# Redesigning a minibinder against a DUF943 protein

The target was an enterobacterial membrane protein (DUF943).

Target sequence: MNNKILAGLILSAALTGGLYYYVNFRKVYIINVHQDHYSASIIVDQFPYSDNKKIKWWLSNRQQILEKYKINPFNENGAISYYFYEIGEGYQPLEQQDRICFDDMQPPANCLDKNLLMKIQRTRGNNVIFSSDSGSYLLDKDNKISKLH

Starting binder: DYVERRFYRLLDFYRGRREGQYIEERYDPEQMLREFEERYEASEEELRRRGRRYSPKMLEHRFEQIFQSFMDQYLYDEYDQQ

Folding the sequences together gives this model.
């Protein structure tokens, strides 16, 4: 193997590793929070791609987020649900698109492309379920995480 | 009456699915309907208070959005049995 081919392979691996690190360790921004009695929709930018990083980010930031946005984590029926959406191209009209719309904003530009990044739900058995398009995870009452699928 | 018919039509999409079997085995559809009607009416009242004016298409989409959020509430308890 000549030195030019080996140098190319090393550079490619370094760039790939650097990109992986960048997209999973950059700062997460909360753009907006939409609340109703049953749920909070948290609109984010730069959300990690790794499910493990998504879960760790929530567990580390949960209390600060609840305090900052005045989110009541419970109602008379139990814990609320949390939905995380990518900001994408920003708020747009519903049109003929698969979008999520928010009543606390003035229509018509009160919808986002429905890019659900994570869902967090607490069961009656006091288990916390994290869901993404790549899997579901259980956080049990002892704070142990296991993959369900 | 419209809410009831639409609720059952949407609930029917779960028939034949694993999630639908779970729901049918554990929950009374009439009780689910009463809970959904309460949630939907509260949402409608909030919409009126905010002065939101929605097209028929937006209202139809909003109904489905509320229904999906409501169904999530029933489906996640399934994981307690796994």
């Amino acid at each position: 193997m000549n030195n030019k081919i080996l140098a190319g392979l090393i550079l490619s691996a370094a760039l790939t590793g650097g990109l992986y690190y960048y997209v999973n360790f950059r700062k997460v921004y909360i753009i907006n929070v939409h609340q109703d009695h049953y749920s909070a929709s948290i609109i984010v930018d730069q959300f990690p791609y790794s499910d493990n990083k998504k879960i760790k980010w929530w567990l580390s930031n949960r209390q600060q987020i609840l305090e900052k946005y005045k989110i009541n984590p419970f109602n008379e029926n139990g814990a609320i649900s949390y939905y995380f959406y990518e900001i994408g191209e920003g708020y747009q009209p519903l049109e003929q698109q698969d979008r999520i719309c928010f009543d606390d904003m003035q229509p018509p530009a009160n919808c986002l492309d429905k890019n659900l990044l994570m869902k967090i739900q607490r069961t009656r058995g006091n288990n916390v379920i994290f869901s993404s398009d790549s899997g579901s995870y259980l956080l049990d009452k002892d704070n142990k995480i296991s993959k369900l699928h | 009456d419209y809410v009831e018919r639409r609720f059952y039509r949407l609930l029917d999409f779960y028939r034949g699915r694993r999630e639908g079997q779970y729901i049918e085995e554990r929950y009374d559809p009439e009780q689910m309907l009463r809970e959904f009607e309460e949630r939907y009416e509260a949402s409608e009242e909030e919409l009126r208070r905010r002065g939101r004016r929605y097209s028929p298409k937006m209202l139809e989409h909003r109904f489905e959005q509320i229904f999906q959020s409501f169904m999530d509430q029933y489906l996640y308890d399934e994981y307690d049995q796994q």

Every structure and binding outcome here was computed, with no measured affinity behind it.

## Arg46, Tyr52 and Asn77

The first candidate put arginine in place of Glu46 (helix 3), tyrosine in place of Arg52 (the following loop) and asparagine in place of Asp77 (helix 4). Glu46 had no steady partner, Arg52 lay along the target's Asp103–Pro107 loop, and Asp77 paired with target Arg124.

Predicted affinity rose, and this became the template for further mutations. Arg46 formed a salt bridge with target Asp103, Tyr52 packed along that loop, and Asn77 still touched Arg124 without a salt bridge. Replacing an acid with a base near Asp103 plausibly helped, though no mutation was tested alone.

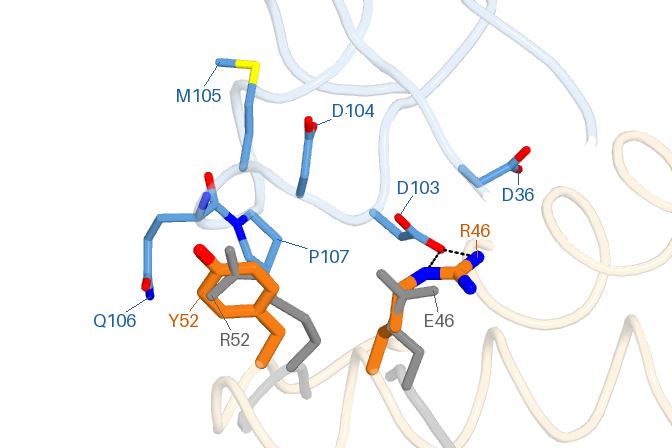
Tyrosine in place of Arg52 and arginine in place of Glu46 near target Asp36 and Asp103–Pro107, with old side chains gray, new ones orange and target residues blue. Each close-up shows one of several predicted models, with close polar atoms joined by dashes; the text counts only contacts that most of the models share.

## His42 and Phe62

Next came histidine in place of Ala42 (helix 3) and phenylalanine in place of Arg62 (helix 4). Neither old residue held a steady contact in the template.

The calculation favored the pair, and both were kept. His42 met target His37 and Tyr38, while Phe62 settled against target Cys101, Phe102 and Asp103. Either patch of added packing could explain the gain.

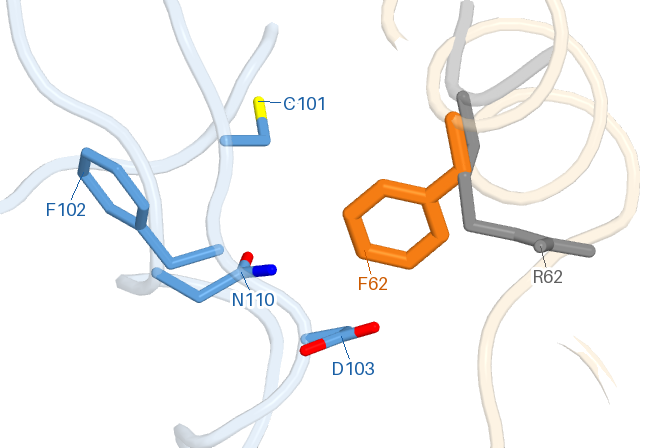
Phenylalanine in place of Arg62, beside target Cys101–Asp103.

## His62, Asn72 and Lys80

Helix 4 received histidine in place of Phe62, asparagine in place of Asp72 and lysine in place of Asp80. Phe62 had covered target Cys101–Asp103, Asp72 had bonded to target Tyr83 and Lys119, and Asp80 to target Thr123, Gly125 and Asn127.

This was a far poorer predicted binder. It could not be placed reliably on the target, so its contacts were unknown. Losing a nonpolar ring and two well-connected acids together may have been too much.

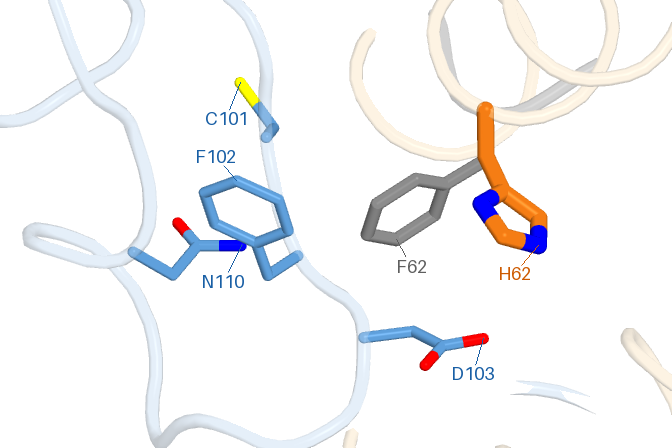
Histidine in place of Phe62, overlaid on the template's pose near target Cys101–Asp103.

## Phe47 and Trp62

This candidate carried phenylalanine in place of Leu47 (helix 3) and tryptophan in place of Phe62. Both old residues touched target Asp103, with Phe62 also reaching Cys101 and Phe102.

Predicted affinity fell. The larger side chains kept the same partners, but binder Arg50 and Tyr54 lost contacts with the target loop, suggesting that extra bulk disturbed its fit.

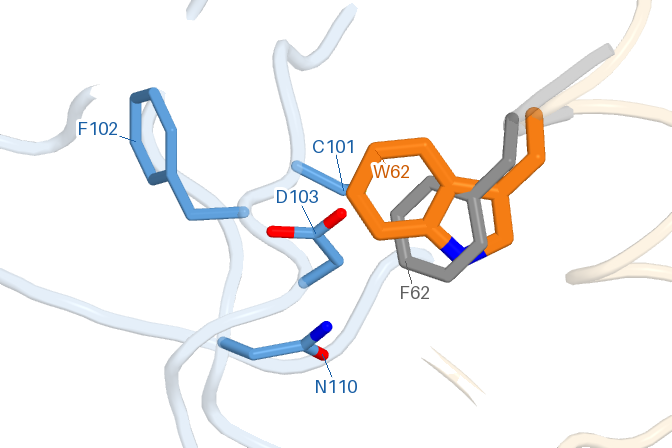
Tryptophan in place of Phe62, beside target Cys101–Asp103.

## Arg57 and Glu68

Helix 4 took arginine in place of Lys57, which touched target Leu94 and Glu95, and glutamate in place of Gln68, which had no regular partner.

Predicted binding was about the same, so the template stayed. Arg57 reproduced the lysine's contacts. Glu68 gained a salt bridge with target Lys114, perhaps worth little more than the interactions with water that it replaced.

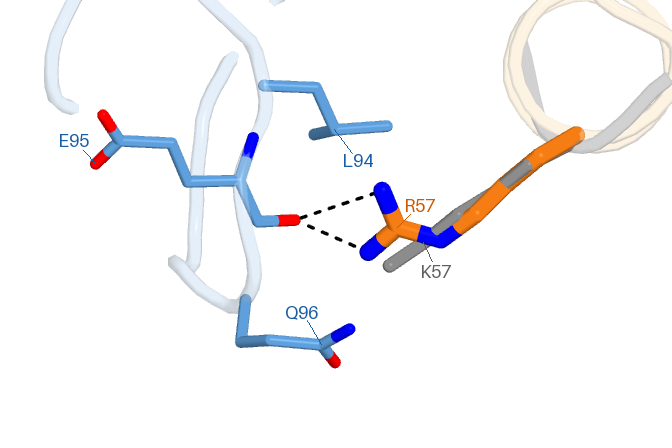
Arginine in place of Lys57, near target Leu94–Gln96.

## Arg57, Gln69 and Ala76

Arginine in place of Lys57 returned, with glutamine in place of Ser69 and alanine in place of Tyr76, all on helix 4. Ser69 had hydrogen-bonded to target Tyr83. Tyr76 had bonded to target Lys119 and Ser131 and rested against Gln121 and Ile129.

The combination was predicted to stabilize the complex and became the template. Arg57 again changed no contacts, while Gln69 reached target Ser39 and packed against Tyr83. Ala76 retained only target Gln121, which gained a backbone hydrogen bond with binder Asp72. The smaller side chain may have let the helix sit better, although Gln69 could also have been responsible.

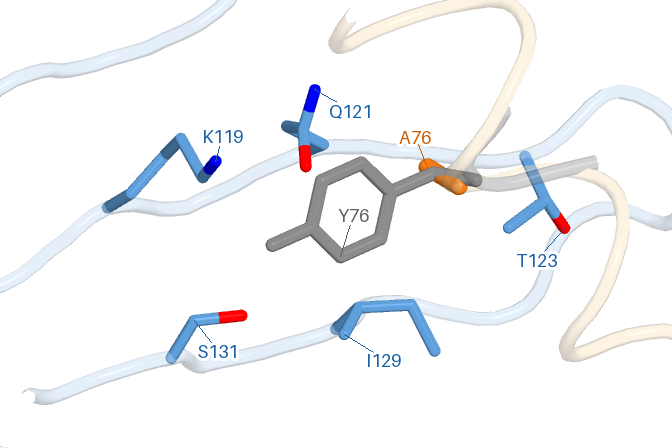
Alanine in place of Tyr76, near target Lys119, Gln121 and Ile129.

## Tyr39, Gln52 and Thr80

The mutations were tyrosine in place of Arg39 (helix 3), glutamine in place of Tyr52 and threonine in place of Asp80. On the target, Arg39 had touched Tyr38, Tyr52 had covered Asp104–Pro107, and Asp80 had bonded to Thr123, Gly125 and Asn127.

The calculation disfavored this candidate. Tyr39 kept the arginine's partner, but Gln52 only grazed the loop, and Thr80 gave up Gly125 and Asn127 while picking up target Ile129. Either loss could have mattered.

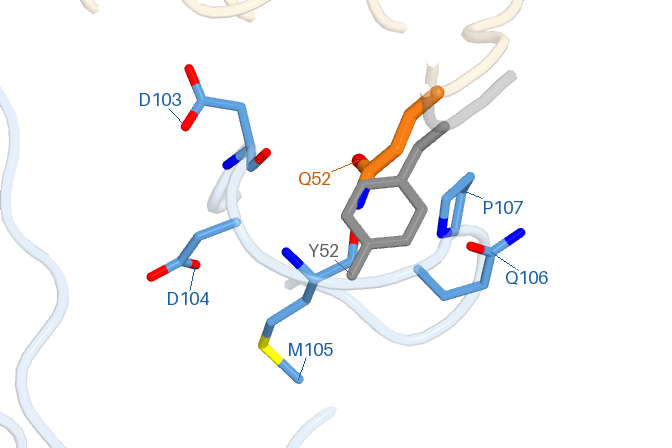
Glutamine in place of Tyr52, along target Asp103–Pro107.

## Lys50, Phe65 and Thr80

Threonine in place of Asp80 now came with lysine in place of Arg50 (helix 3) and phenylalanine in place of Gln65 (helix 4). Arg50 had engaged target Asp103 and Asp104, while Gln65 had touched target Ile100 and bonded to the Cys101 backbone.

The result was expected to be a weaker binder. Lys50 kept only Asp104, Phe65 kept only Ile100, and Thr80 lay against target Thr123 and Ile129. All three positions had lost their hydrogen bonds, which packing apparently did not replace.

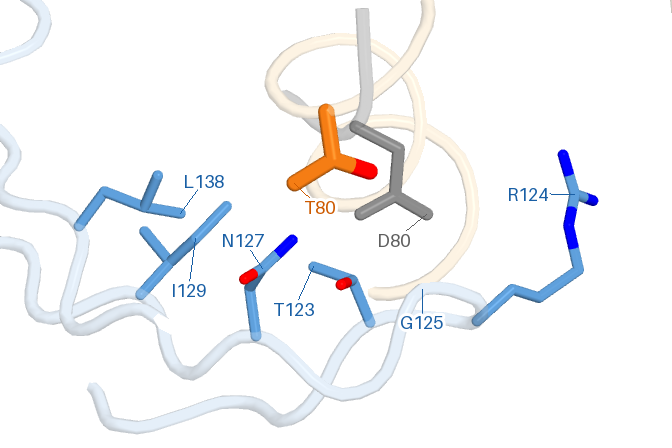
Threonine in place of Asp80, near target Thr123, Asn127 and Ile129.

## Tyr76, Asp77 and Leu78

Tyrosine in place of Ala76 and aspartate in place of Asn77 restored starting residues, alongside leucine in place of Glu78. Ala76 had touched target Gln121, Asn77 had bonded to target Arg124, and Glu78 had no lasting contact.

Predicted affinity dropped. Tyr76 spread across target Gln121–Thr123, Asp77 regained its salt bridge, and Leu78 found no partner. Binder Gln69 and Asp80 lost hydrogen bonds, consistent with a bulky residue shifting the helix.

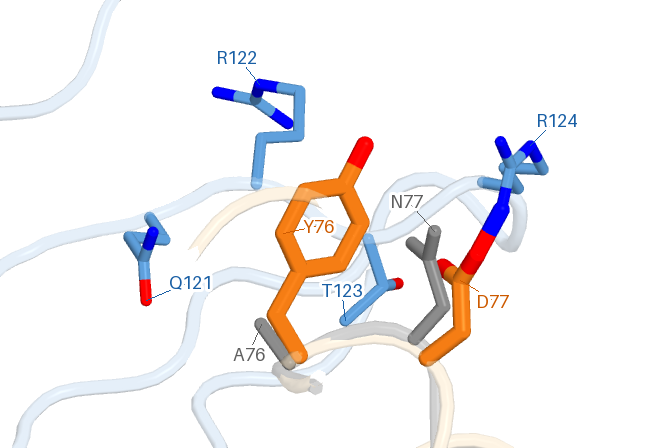
Tyrosine in place of Ala76 and aspartate in place of Asn77, beside target Gln121–Arg124.

## Trp27, Lys35 and Tyr62

This candidate had tryptophan in place of Tyr27 (a loop), lysine in place of Glu35 (helix 3) and tyrosine in place of Phe62. Tyr27 had brushed target Arg124, Glu35 had formed a salt bridge with it, and Phe62 had covered target Cys101–Asp103.

It was a poorer predicted binder. Tyr62 kept the packing and added hydrogen bonds, including to target Asn110, but neither Trp27 nor Lys35 engaged the target. Charge reversal near Arg124 was a plausible cause, though binder Arg50 and Tyr52 also lost contacts.

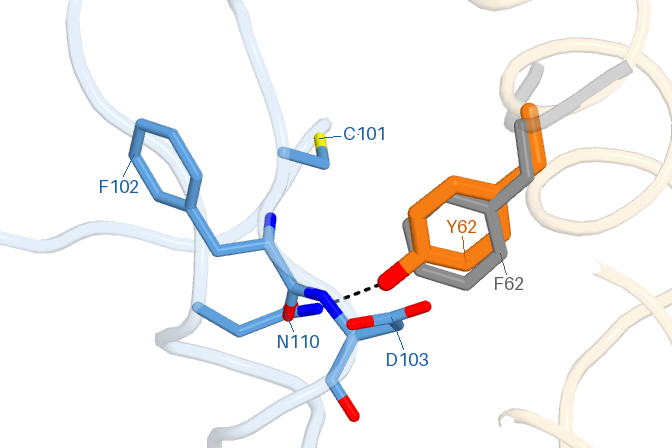
Tyrosine in place of Phe62, near target Cys101–Asp103 and Asn110.

## Arg38, Pro62 and Met73

Helix 3 took arginine in place of Glu38, which sat near the like-charged target Glu76. Helix 4 took proline in place of Phe62 and methionine in place of Gln73, which had bonded to target Ser81 and Arg122.

Predicted affinity fell sharply. Pro62 lost the ring's packing, Met73 merely skimmed target Gln121, and Arg38 hardly reached target Tyr38. Proline lacks the backbone hydrogen that helices rely on, so it may also have distorted helix 4.

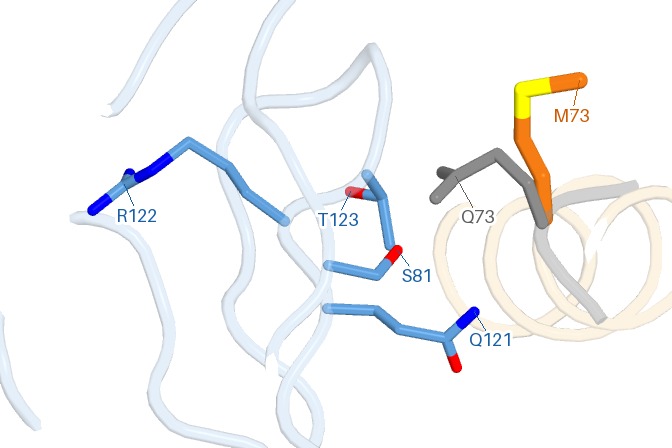
Methionine in place of Gln73, near target Ser81 and Gln121–Thr123.

## Phe38, Ser52 and Leu82

Here the mutations were phenylalanine in place of Glu38, serine in place of Tyr52 and leucine in place of the terminal Gln82. Glu38 had neighbored target Glu76, Tyr52 had covered target Asp104–Pro107, and Gln82 had grazed target Leu148.

Together they were predicted to destabilize the complex. Phe38 packed against Glu76 and Leu82 remained marginal, while Ser52 only brushed target Gln106. Serine was probably too small to replace the ring.

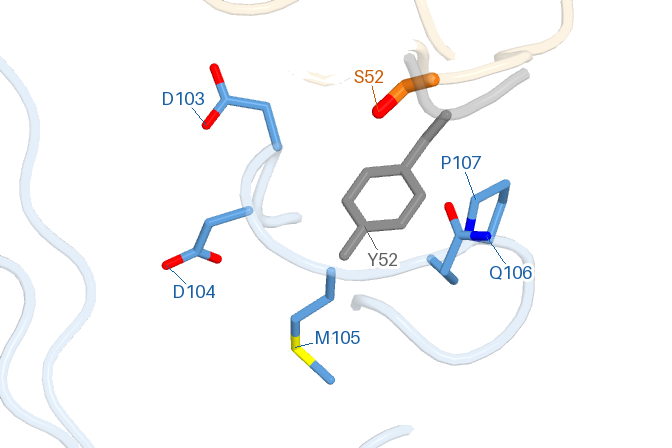
Serine in place of Tyr52, along target Asp103–Pro107.

## Trp42 and Glu72

Tryptophan in place of His42 accompanied glutamate in place of Asp72. His42 had leaned on target His37 and Tyr38, and Asp72 had bonded to target Tyr83, Lys119 and Gln121.

The calculation showed no clear preference, and the template stood. Both replacements kept those partners, suggesting that these sites tolerated larger side chains of similar chemistry.

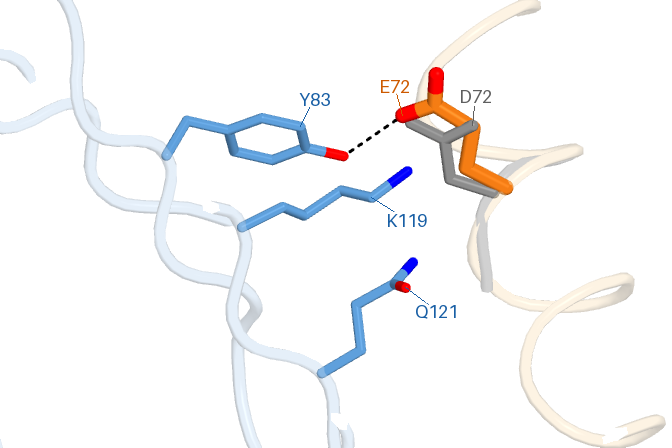
Glutamate in place of Asp72, near target Tyr83, Lys119 and Gln121.

## Glu27 and Phe54

The binder's loops received glutamate in place of Tyr27 and phenylalanine in place of Tyr54. Tyr27 had only grazed target Arg124, whereas Tyr54 had hydrogen-bonded to the backbone of target Asp103 and Met105.

This candidate was expected to bind more weakly. Glu27 found no partner, and Phe54 still packed against target Asp103 and Pro107 but made no hydrogen bonds. The missing hydroxyl at 54 was the likelier cause, though it was not isolated.

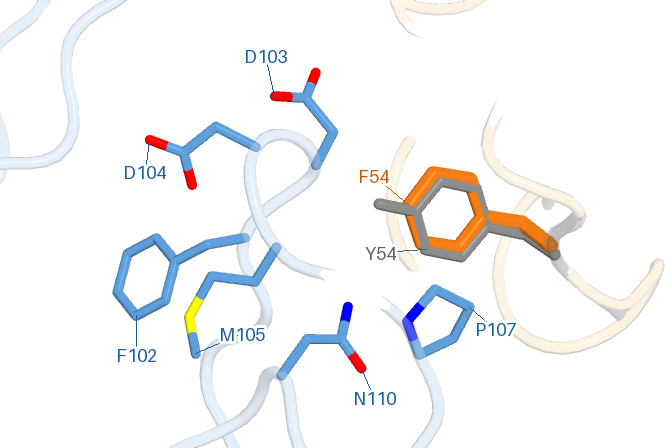
Phenylalanine in place of Tyr54, near target Asp103, Met105 and Pro107.

## Pro52, Pro72 and Asn80

This set put proline in place of both Tyr52 and Asp72, and asparagine in place of Asp80. Tyr52 had covered the target's Asp104–Pro107 loop, while the acids had bonded around target Lys119 and Thr123, respectively.

The calculation strongly disfavored it. Pro52 lost the loop, and Pro72 and Asn80 made only glancing contacts. Several separate attachments thus weakened together, probably compounded by a proline within helix 4.

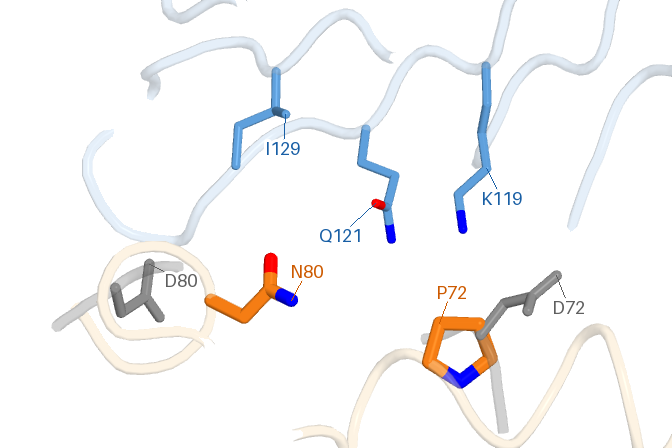
Asparagine in place of Asp80 and proline in place of Asp72 near target Lys119, Gln121 and Ile129, with the old binder overlaid on the new pose.

## Gln47 and Lys50

Helix 3 carried glutamine in place of Leu47 and lysine in place of Arg50. Both old residues contacted target Asp103, Arg50 through a salt bridge and backbone hydrogen bond.

Predicted affinity held roughly level, and neither mutation was kept. Gln47 preserved the packing, while Lys50 touched only target Asp104. Binder Arg46 gained a salt bridge with Asp104, which may have compensated.

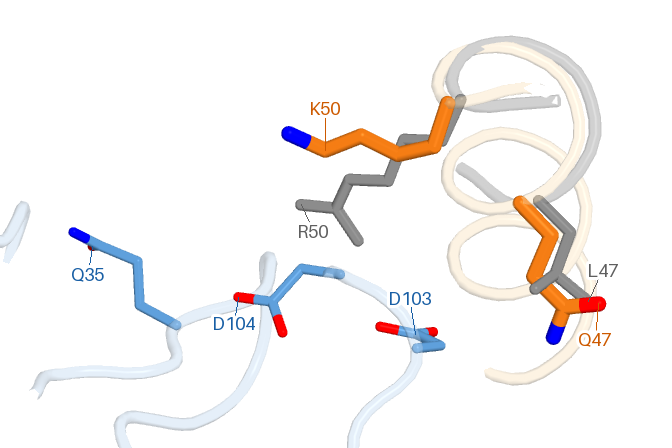
Lysine in place of Arg50 and glutamine in place of Leu47, near target Asp103 and Asp104.

## Leu53, Leu62 and Glu72

Leucine went in place of both Arg53, a loop residue that skimmed target Pro107, and Phe62, which covered target Cys101–Asp103. Glutamate in place of Asp72, the partner of target Lys119, joined them.

This was a comparable predicted binder, leaving the template unchanged. Leu53 stayed peripheral, Glu72 kept the polar bonds, and Leu62 touched only Cys101. Nonpolar character may therefore have mattered more at 62 than an aromatic ring.

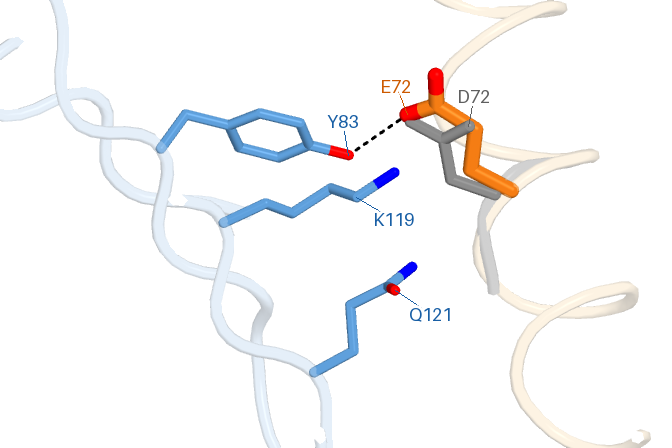
Glutamate in place of Asp72, beside target Tyr83, Lys119 and Gln121.

## His27, Lys61 and Asp62

The candidate combined histidine in place of Tyr27, lysine in place of His61 (helix 4) and aspartate in place of Phe62. On the target, Tyr27 had brushed Arg124, His61 had contacted Leu94, Arg99 and Cys101, and Phe62 had covered Cys101–Asp103.

Predicted affinity declined. His27 had no partner, and Lys61 paired with target Asp98 but approached the positive Lys114. Asp62 traded packing for a negative charge beside target Asp103, and binder Tyr54 lost its hydrogen bonds. Repulsion and lost packing probably both contributed.

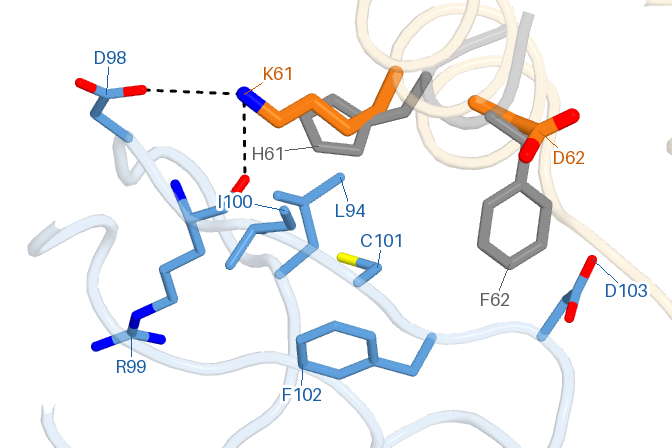
Lysine in place of His61 and aspartate in place of Phe62, near target Leu94 and Asp98–Asp103.

## What the predictions favor

The best design was the sixth candidate, a far better predicted binder than the start, with a confidently modelled interface. It carried His42, Arg46, Tyr52, Arg57, Phe62, Gln69, Ala76 and Asn77.

Final binder: DYVERRFYRLLDFYRGRREGQYIEERYDPEQMLREFEERYEHSEERLRRRGYRYSPRMLEHFFEQIFQQFMDQYLANEYDQQ

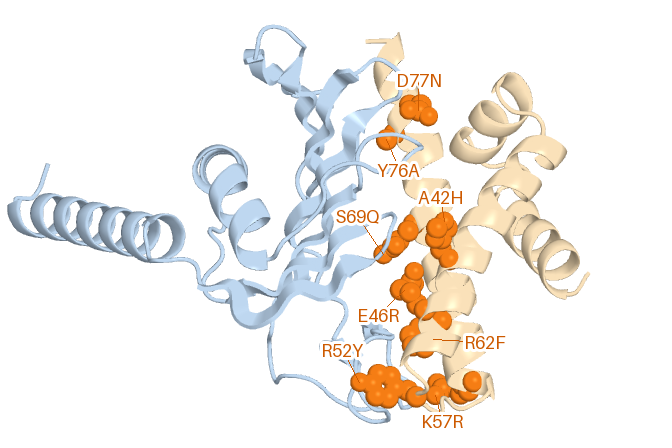
The final complex, with the target pale blue, the binder pale orange and mutated side chains as orange spheres.

Because mutations came in groups, each position's preference is an inference. Around the target's Cys101–Pro107 stretch, the predictions favored positive charges at binder positions 46 and 50 to meet its aspartates, a broad ring at 52, a tyrosine hydroxyl at 54, and a moderately sized nonpolar residue such as phenylalanine or leucine at 62. Histidine or tryptophan at 42 suited target His37 and Tyr38.

Along the target's strands, they favored hydrogen-bonding glutamines at binder positions 65, 69 and 73, either acid at 72, a small residue at 76 and aspartate at 80. The features to avoid were those of disfavored candidates: prolines in helix 4, loss of the ring at 52, added bulk at 47 and 62 together, an acid beside target Asp103, and a base at binder position 35 near target Arg124.